Biochemist: The target is the bacterial ribonuclease P protein component: MPAGREGASVFLPDSLRQFRLPRKCLLKKNQDFVTVYRHGRRVHGAGFSIIFLENGRECSRIGISISRKIKGAVVRNRIKRIFRESFRLQRDTYPRGADIVISVRPGFSVDSPARISKAVERVLKEESG

The starting antibody Fv, numbered sequentially along each chain, is: VH: QITLKESGPTLVKPTQTLTLTCTFSGFSLSTGGGEMSWIRQPPGKALEWLASIWGSGWKFYNPSLKSRLTVTKDTSKNQVVLTMTNMDPVDTATYYCARRDLSGLAYWGQGTLVTVSS VL: DIQMTQSPSSLSTSVGDRVTITCRASQDIDDLLAWYQQKPGKAPKLLIYDASSLQSGVASRFSGSGSGTDFTFTISSLQPEDVATYFCQQIYSSATTFGQGTKLEIK

Predicted structure:
């Protein structure tokens, strides 16, 4: 998607519009991250954790919290995009009606949305039925 | 005022399936309505978490028991139901339902003792 | 699974005494630990969450501290109504586990 989404025309095939990630499905406020971190259920994968708390909303919201030990704006932004793209494309893998925080730690090495989706699916499938 | 109460058989034979019902009041377990859990305690032993369910219907199971457990809810009846298959004498315990508040299980039923013997 | 080891397993002490119970996790669980009180024949009662936060309606003589793997529960001045079994719970993992408990009695 172009950086000027708000001010530029974007053409998506109808079959891909269901995979959009609206801003209302992004967890942005620090308070919301703190609430999920303190009260959510946690599952742990290699170099990351998923914390999730039921929110009572129509959509799940995702936020990515990256350890300050992981340096570099390019690296940090890439990690955020990989997880957001995984959530956008594989929405049904993630808990429904939840605020979701992805906590990324040093040692995280996954470099593609497809690999992240598989890692997330494995971790969540062990907890969900 | 939130109340929880477990009901079901108190005596079960080995290999049978246990079905327990938690009936609650003071809240609704619809989407956003919170988390309900089943926990058991064998006589003189530690508590063991079995399963949990959210108002949205999302479910969580103890991995060591997952193949034997099913948790469901009936929102209109204010009930959560636990089913546990292939019961064995080692499953003799008091079974509790509980409701999570923040980071702890703040509300508990009185518990029901289930004895598994021939 | 994360194992929670409590000590002591039982404790007998006098009214007014300071009581200390410890809980050790088999791995780092941050501060994601709760403490419960259970009287004979009764359901557990939540006392402390997030290692040190007092649950609403719980007496101020109860407190908790710790993070990582080592946690402490304290009753500053034991009262007769505090006779019970006390246990911890880690919620760091969705597969939550409990300590075996510490039985507290009055001499």
């Amino acid at each position: 998607m172009p950086a000027g989404r708000e001010g530029a025309s974007v053409f998506l095939p109808d079959s891909l519009r269901q995979f959009r990630l609206p801003r209302k499905c992004l967890l942005k406020k620090n308070q919301d991250f703190v609430t999920v971190y303190r009260h959510g259920r946690r599952v742990h994968g290699a170099g990351f954790s998923i914390i999730f708390l039921e929110n009572g909303r129509e959509c799940s919201r995702i936020g990515i919290s990256i350890s300050r030990k992981i340096k570099g704006a390019v690296v940090r932004n890439r990690i955020k995009r990989i997880f957001r793209e995984s959530f956008r494309l594989q929405r049904d893998t993630y808990p429904r009606g939840a605020d979701i925080v992805i906590s990324v730690r040093p040692g995280f090495s996954v470099d593609s949305p497809a690999r992240i989706s598989k890692a997330v699916e494995r971790v969540l499938k062990e907890e969900s039925g | 005022q939130i109340t929880l109460k477990e009901s079901g058989p108190t005596l079960v034979k080995p290999t049978q399936t246990l079905t327990l019902t938690c009936t609650f009041s003071g809240f609704s377990l619809s989407t956003g309505g919170g988390e309900m859990s089943w926990i058991r305690q064998p006589p003189g032993k530690a508590l063991e978490w079995l399963a949990s369910i959210w108002g949205s219907g999302w479910k969580f199971y103890n991995p060591s028991l997952k193949s034997r457990l099913t948790v469901t809810k009936d929102t209109s009846k204010n009930q959560v139901v636990l089913t546990m298959t292939n019961m064995d004498p080692v499953d003799t315990a008091t079974y509790y339902c509980a409701r999570r508040d923040l980071s702890g299980l703040a509300y508990w039923g009185q518990g029901t003792l289930v004895t598994v013997s021939s | 699974d994360i194992q929670m080891t409590q000590s002591p397993s039982s404790l007998s002490t006098s009214v007014g005494d300071r009581v200390t119970i410890t809980c050790r996790a088999s791995q780092d669980i941050d501060d994601l630990l709760a403490w419960y009180q259970q009287k004979p024949g009764k359901a557990p009662k939540l006392l402390i969450y997030d290692a040190s936060s007092l649950q609403s309606g719980v007496a101020s003589r109860f407190s908790g501290s710790g993070s990582g793997t080592d946690f402490t529960f304290t009753i500053s001045s034991l009262q007769p109504e505090d006779v019970a079994t006390y246990f911890c719970q880690q919620i760091y993992s969705s597969a939550t586990t409990f300590g075996q408990g510490t039985k507290l009695e009055i001499k």

Structural biologist: Every structure and binding outcome here is computed, not measured.

Biochemist: VH S56 hydrogen-bonds to target E54, and VL I91 grazes target R42. How do you rate VH S56->Q with VL I91->E?

Structural biologist: Most likely harmful, by prediction. No reliable pose emerges, so neither mutation can be singled out.

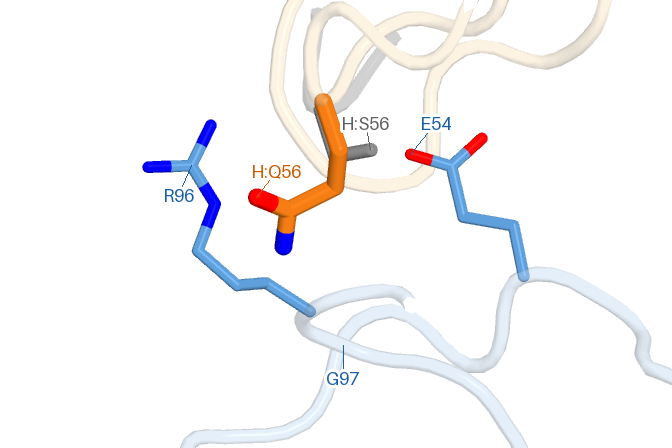
VH S56->Q near target E54, R96 and G97, with the old side chain gray, the new orange and the target blue. In every panel, a dashed line is a polar contact in that particular model; a bond that most other predictions lack is treated as absent in the text.

Biochemist: VH F60 rests against target R41, F52 and E127, and VH R100 hydrogen-bonds to target H39's backbone. Rank VH S56->H, F60->H and R100->S together against the reference, our best design so far.

Structural biologist: The reference is predicted to bind far more strongly. The variant's pose is uncertain, but both packing and hydrogen bonds may suffer.

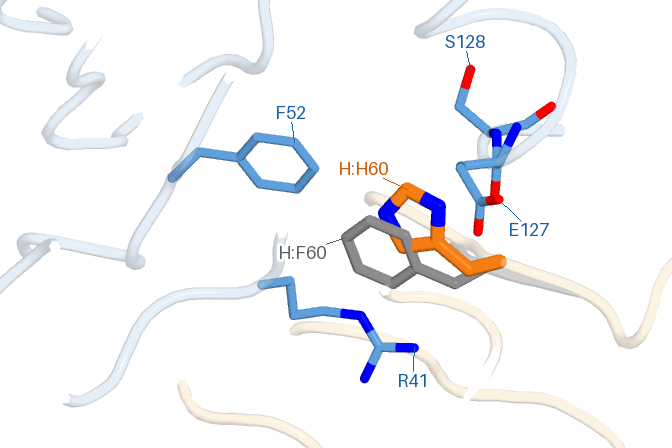
VH F60->H, overlaid on the earlier pose, with target R41, F52 and E127.

Biochemist: Does VH S56->R alone, beside target E54, bind more tightly or loosely?

Structural biologist: More loosely, in the model. Arginine reaches target R57's backbone but loses serine's side-chain hydrogen bond to E54 and forms no salt bridge. A small hydroxyl probably fits better.

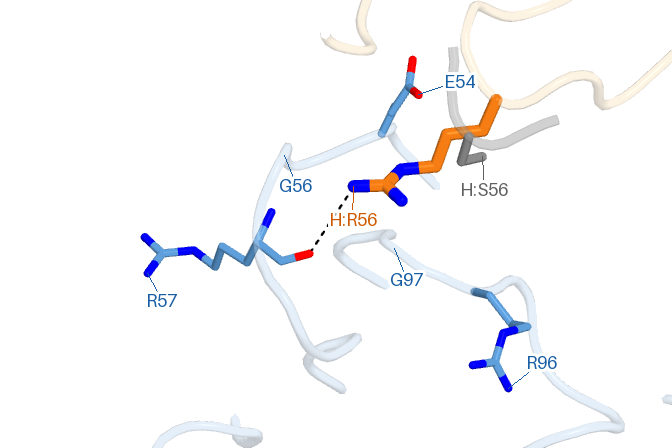
VH S56->R with target E54, R57 and G97.

Biochemist: VH W54 lies against target F52, L53, E54 and A98. How do you classify VH W54->K?

Structural biologist: Strongly detrimental to predicted affinity. There is no dependable pose, but a thin, charged lysine presumably cannot cover this largely nonpolar patch as tryptophan does.

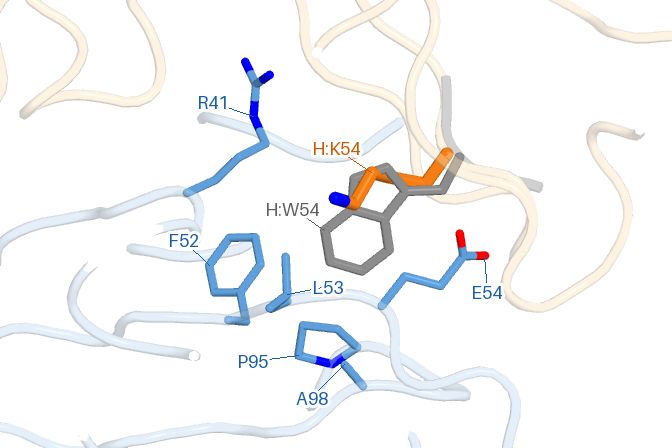
VH W54->K, overlaid on the earlier pose, with target F52, L53, E54 and A98.

Biochemist: VL S94 hydrogen-bonds to target R41, R42 and E127. After VL S94->Q, is binding more or less avid?

Structural biologist: Apparently neither; predicted binding is similar, so serine stays. Glutamine keeps the backbone bonds and the E127 bond, and packing against R41 may offset the side-chain bond lost there.

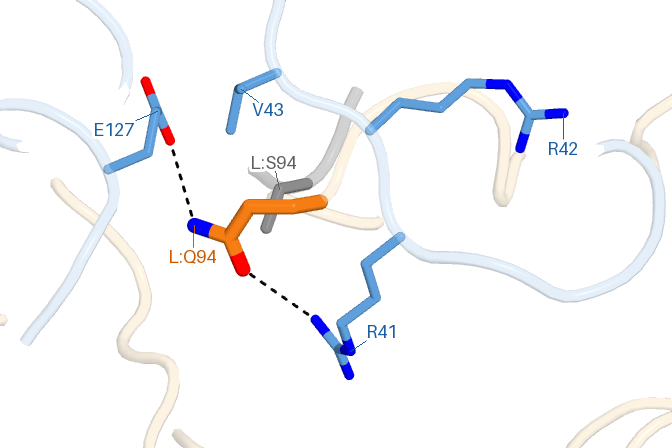
VL S94->Q with target R41, R42 and E127.

Biochemist: VH S52 brushes target R41, and VH S103 hydrogen-bonds to target R38 and H39. Do VH S52->D and S103->Q with VL S94->L leave binding unchanged?

Structural biologist: No, predicted binding falls sharply. Lost serine hydrogen bonds could contribute, though no trustworthy pose shows it.

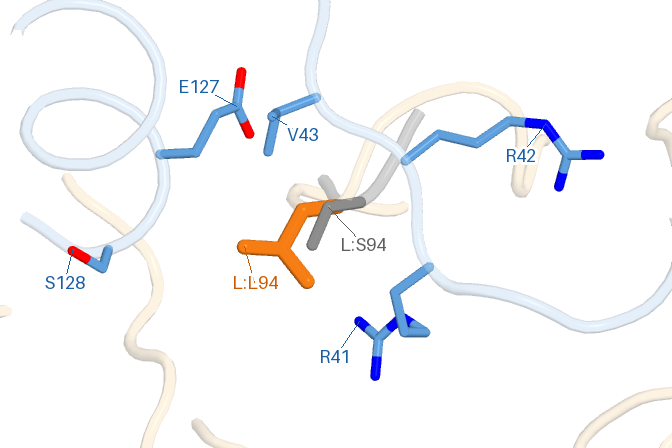
VL S94->L with target R41, R42 and E127.

Biochemist: VH G34's backbone bonds to target E54. Rate VH G34->P with F60->D, which removes the ring beside target F52.

Structural biologist: Very harmful, the prediction says, with the pose unresolved. Proline restricts the backbone and lacks an amide hydrogen, while aspartate puts negative charge near target E127; either might hurt.

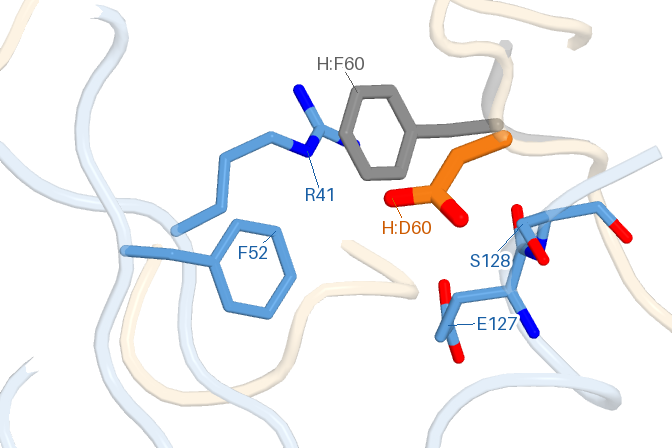
VH F60->D, overlaid on the earlier pose, with target R41, F52 and E127.

Biochemist: VH G55's backbone also bonds to target E54, while VL D30 has no stable contact. How does VH G55->T with VL D30->E rank?

Structural biologist: The reference is expected to bind more strongly. Without a clear pose, I can only suggest that branched threonine strains the loop.

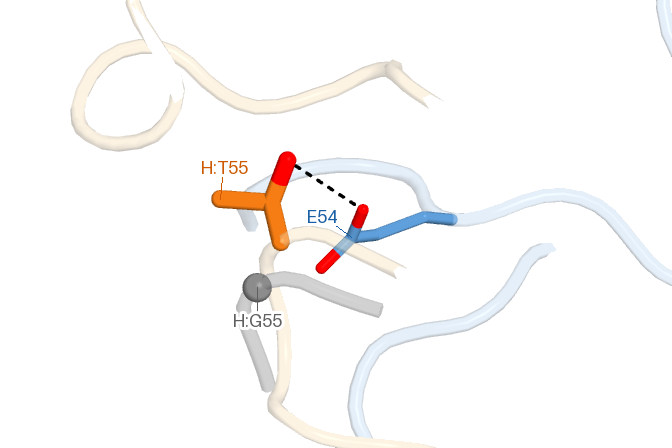
VH G55->T with target E54.

Biochemist: VH G32 makes another backbone bond to target E54, and VL L32 skims target R42. Is VH G32->H with VL L32->D tighter or looser?

Structural biologist: Much looser, as computed. The geometry is too uncertain to explain why.

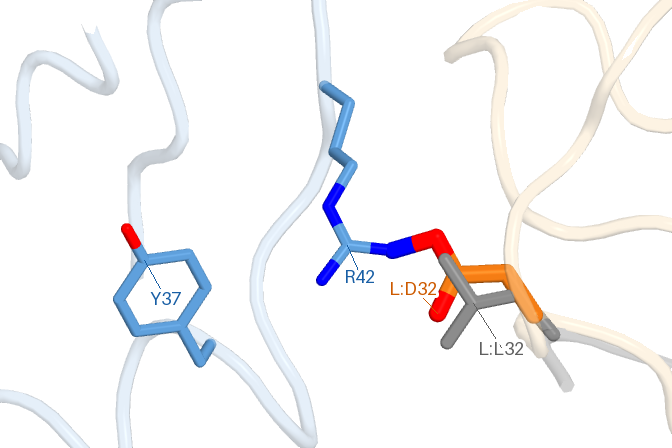
VL L32->D with target Y37 and R42.

Biochemist: VH E35 forms a salt bridge with target R41, which VL S94 also holds. Classify VH E35->V with VL S94->N.

Structural biologist: Detrimental, by prediction. No pose is convincing, but valine cannot form that bridge, a plausible cost.

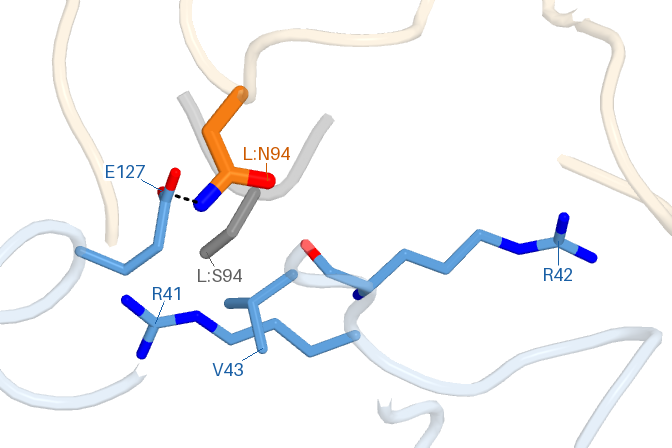
VL S94->N with target R41, R42 and E127.

Biochemist: VH G33 hardly reaches target E54. Is binding more or less avid after VH G33->N?

Structural biologist: More avid, the model suggests, and this becomes the reference. Asparagine itself still only grazes E54. VH T31 gains packing on target E54 and VH W58 on target F52, while other contacts disappear, so the benefit may be indirect.

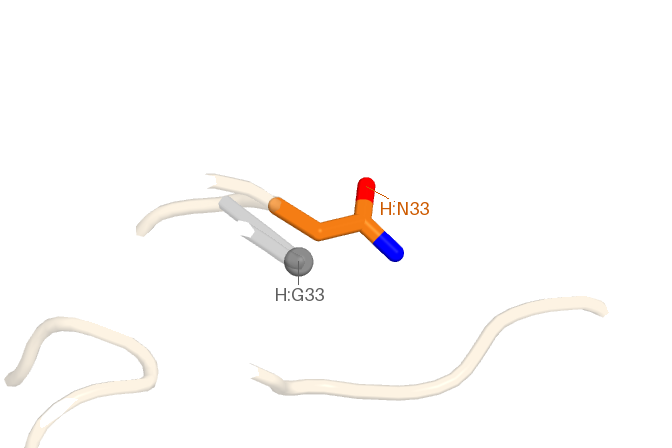
VH G33->N, with the old binder overlaid on the new pose.

Biochemist: Does VH G32->T with VL I91->T, at the contacts with target E54 and R42 respectively, leave binding unchanged?

Structural biologist: No, modelled binding drops. VH T32 loses the backbone bond to E54, VH T31 loses its packing, and VL T91 makes no lasting contact. Threonine may disturb the VH loop, though this step doesn't isolate it.

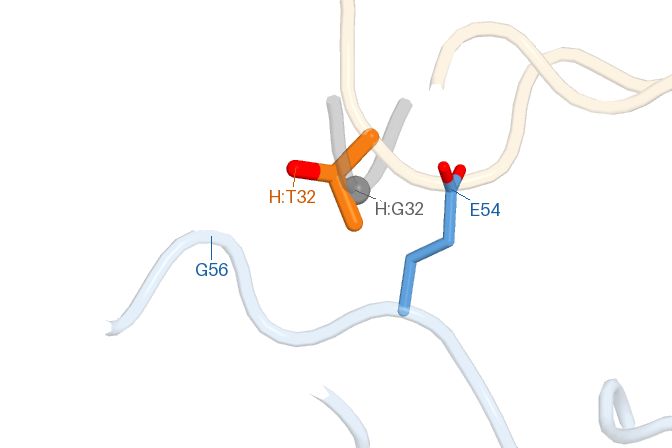
VH G32->T with target E54 and G56.

Biochemist: Rate VH E35->D with S56->K, changing partners of target R41 and E54.

Structural biologist: Likely harmful, as modelled. Aspartate keeps the salt bridge, but target E54 loses its bonds to the serine hydroxyl and the VH G32 and G55 backbones. That thinner network probably matters.

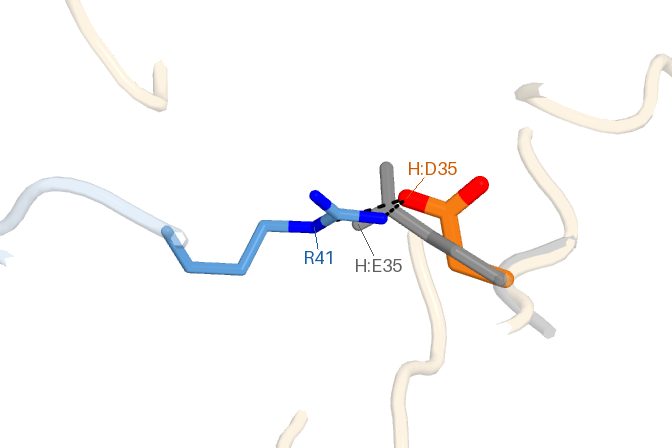
VH E35->D with target R41, the old binder overlaid on the new pose.

Biochemist: VL S93 lightly touches target R42 and H44, VL T96 has no steady partner, and VH G32 still bonds to target E54. Rank VH G32->S with VL S93->L and T96->W.

Structural biologist: The variant is predicted stronger, and all three mutations enter the reference. Leucine packs against target R42 and H44, and tryptophan against R41. The added packing plausibly outweighs the E54 bond that VH S32 loses, but individual contributions are unknown.

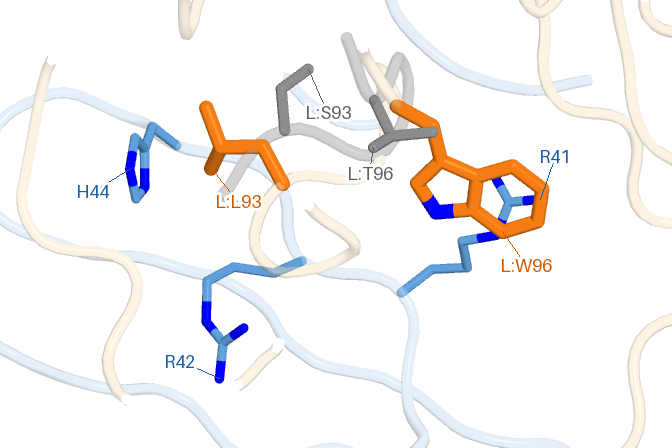
VL S93->L and T96->W with target R41, R42 and H44.

Biochemist: Neither VH D101 nor VL I91 now contacts the target consistently. Does VH D101->L with VL I91->T bind more tightly or loosely?

Structural biologist: More tightly, by prediction, so both carry forward. Neither new residue makes steady contact. Elsewhere, VH W54 gains target A98, VH W58 gains target Y94, and VH S103 bonds to target R38's backbone. The contacts don't reveal how the mutations cause this.

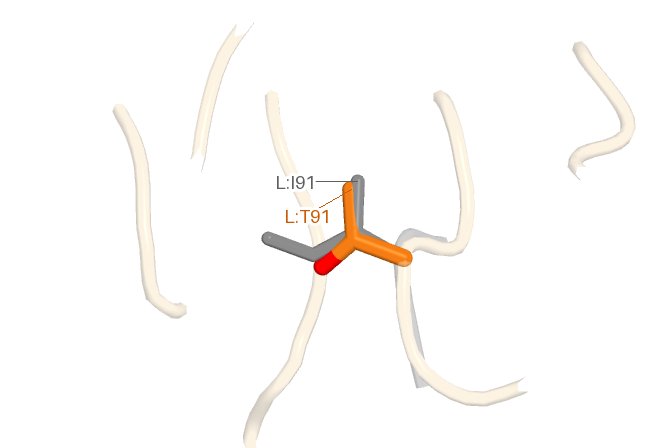
Close-up of VL I91->T.

Biochemist: VH E35 and VL W96 both press against target R41. Classify VH E35->D with VL W96->D.

Structural biologist: Severely detrimental in the model. The salt bridge survives, but VL D96 scarcely reaches R41, and VL Y92 loses target H44. Extra negative charge seemingly cannot replace packing around this arginine.

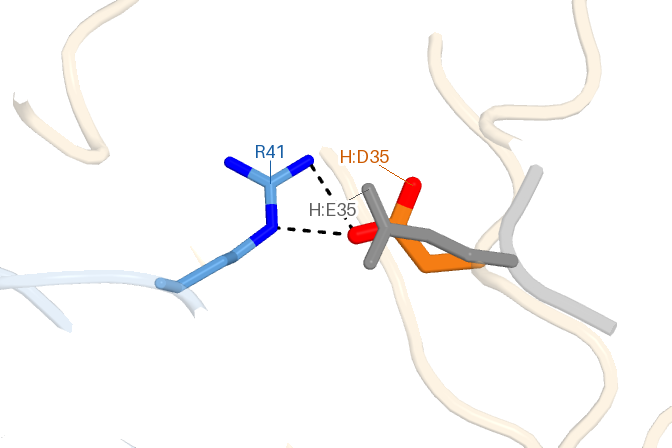
VH E35->D with target R41.

Biochemist: VL Y92 packs against target R42 and H44, with a backbone bond to R42. Is binding more or less avid after VL Y92->M?

Structural biologist: Less avid, the prediction suggests. Methionine keeps the R42 contacts but loses H44, and VH W58 loses target Y94. An aromatic ring probably suits that histidine better.

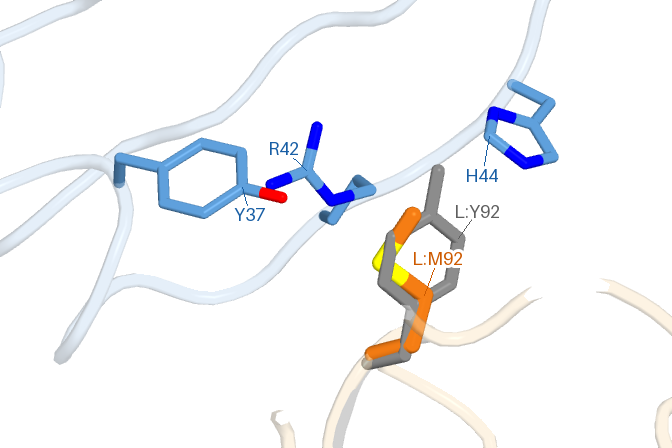
VL Y92->M with target Y37, R42 and H44.

Biochemist: Which design is best overall?

Structural biologist: The one carrying VH G32->S, G33->N and D101->L with VL I91->T, S93->L and T96->W. It has a confidently modelled interface and is predicted to bind far better than the start: VH: QITLKESGPTLVKPTQTLTLTCTFSGFSLSTSNGEMSWIRQPPGKALEWLASIWGSGWKFYNPSLKSRLTVTKDTSKNQVVLTMTNMDPVDTATYYCARRLLSGLAYWGQGTLVTVSS VL: DIQMTQSPSSLSTSVGDRVTITCRASQDIDDLLAWYQQKPGKAPKLLIYDASSLQSGVASRFSGSGSGTDFTFTISSLQPEDVATYFCQQTYLSAWTFGQGTKLEIK

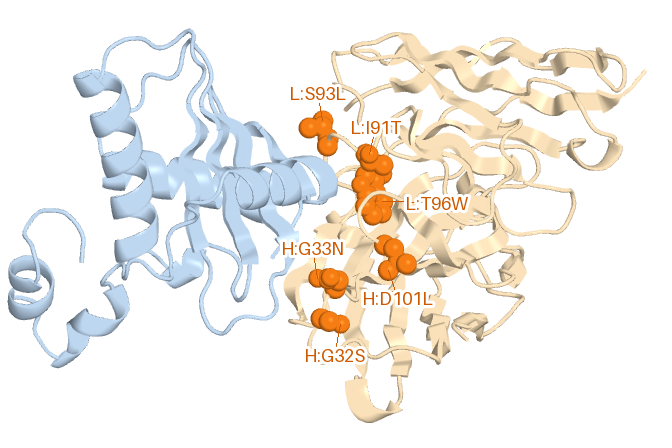
The final complex, target pale blue and binder pale orange, with mutated side chains as orange spheres.

Biochemist: What does this target want from a binder?

Structural biologist: The predictions favor aromatic side chains at VH 54, 58 and 60 around target F52, and small residues, VH G55 and S56, hydrogen-bonding to target E54. Target R41 appears to want both a salt bridge from VH E35 and packing from VL W96. Aromatic VL Y92 and nonpolar VL L93 cover target R42 and H44, while VL 94 accepts serine or glutamine. VH R100 and S103 supply hydrogen bonds around target H39. Away from close contact, VH N33 is favored, as is VH L101 paired with VL T91.

They argue against long side chains at VH 56 and against trading the interface's aromatic rings for charged or flexible residues, even where an opposite charge on the target lies nearby.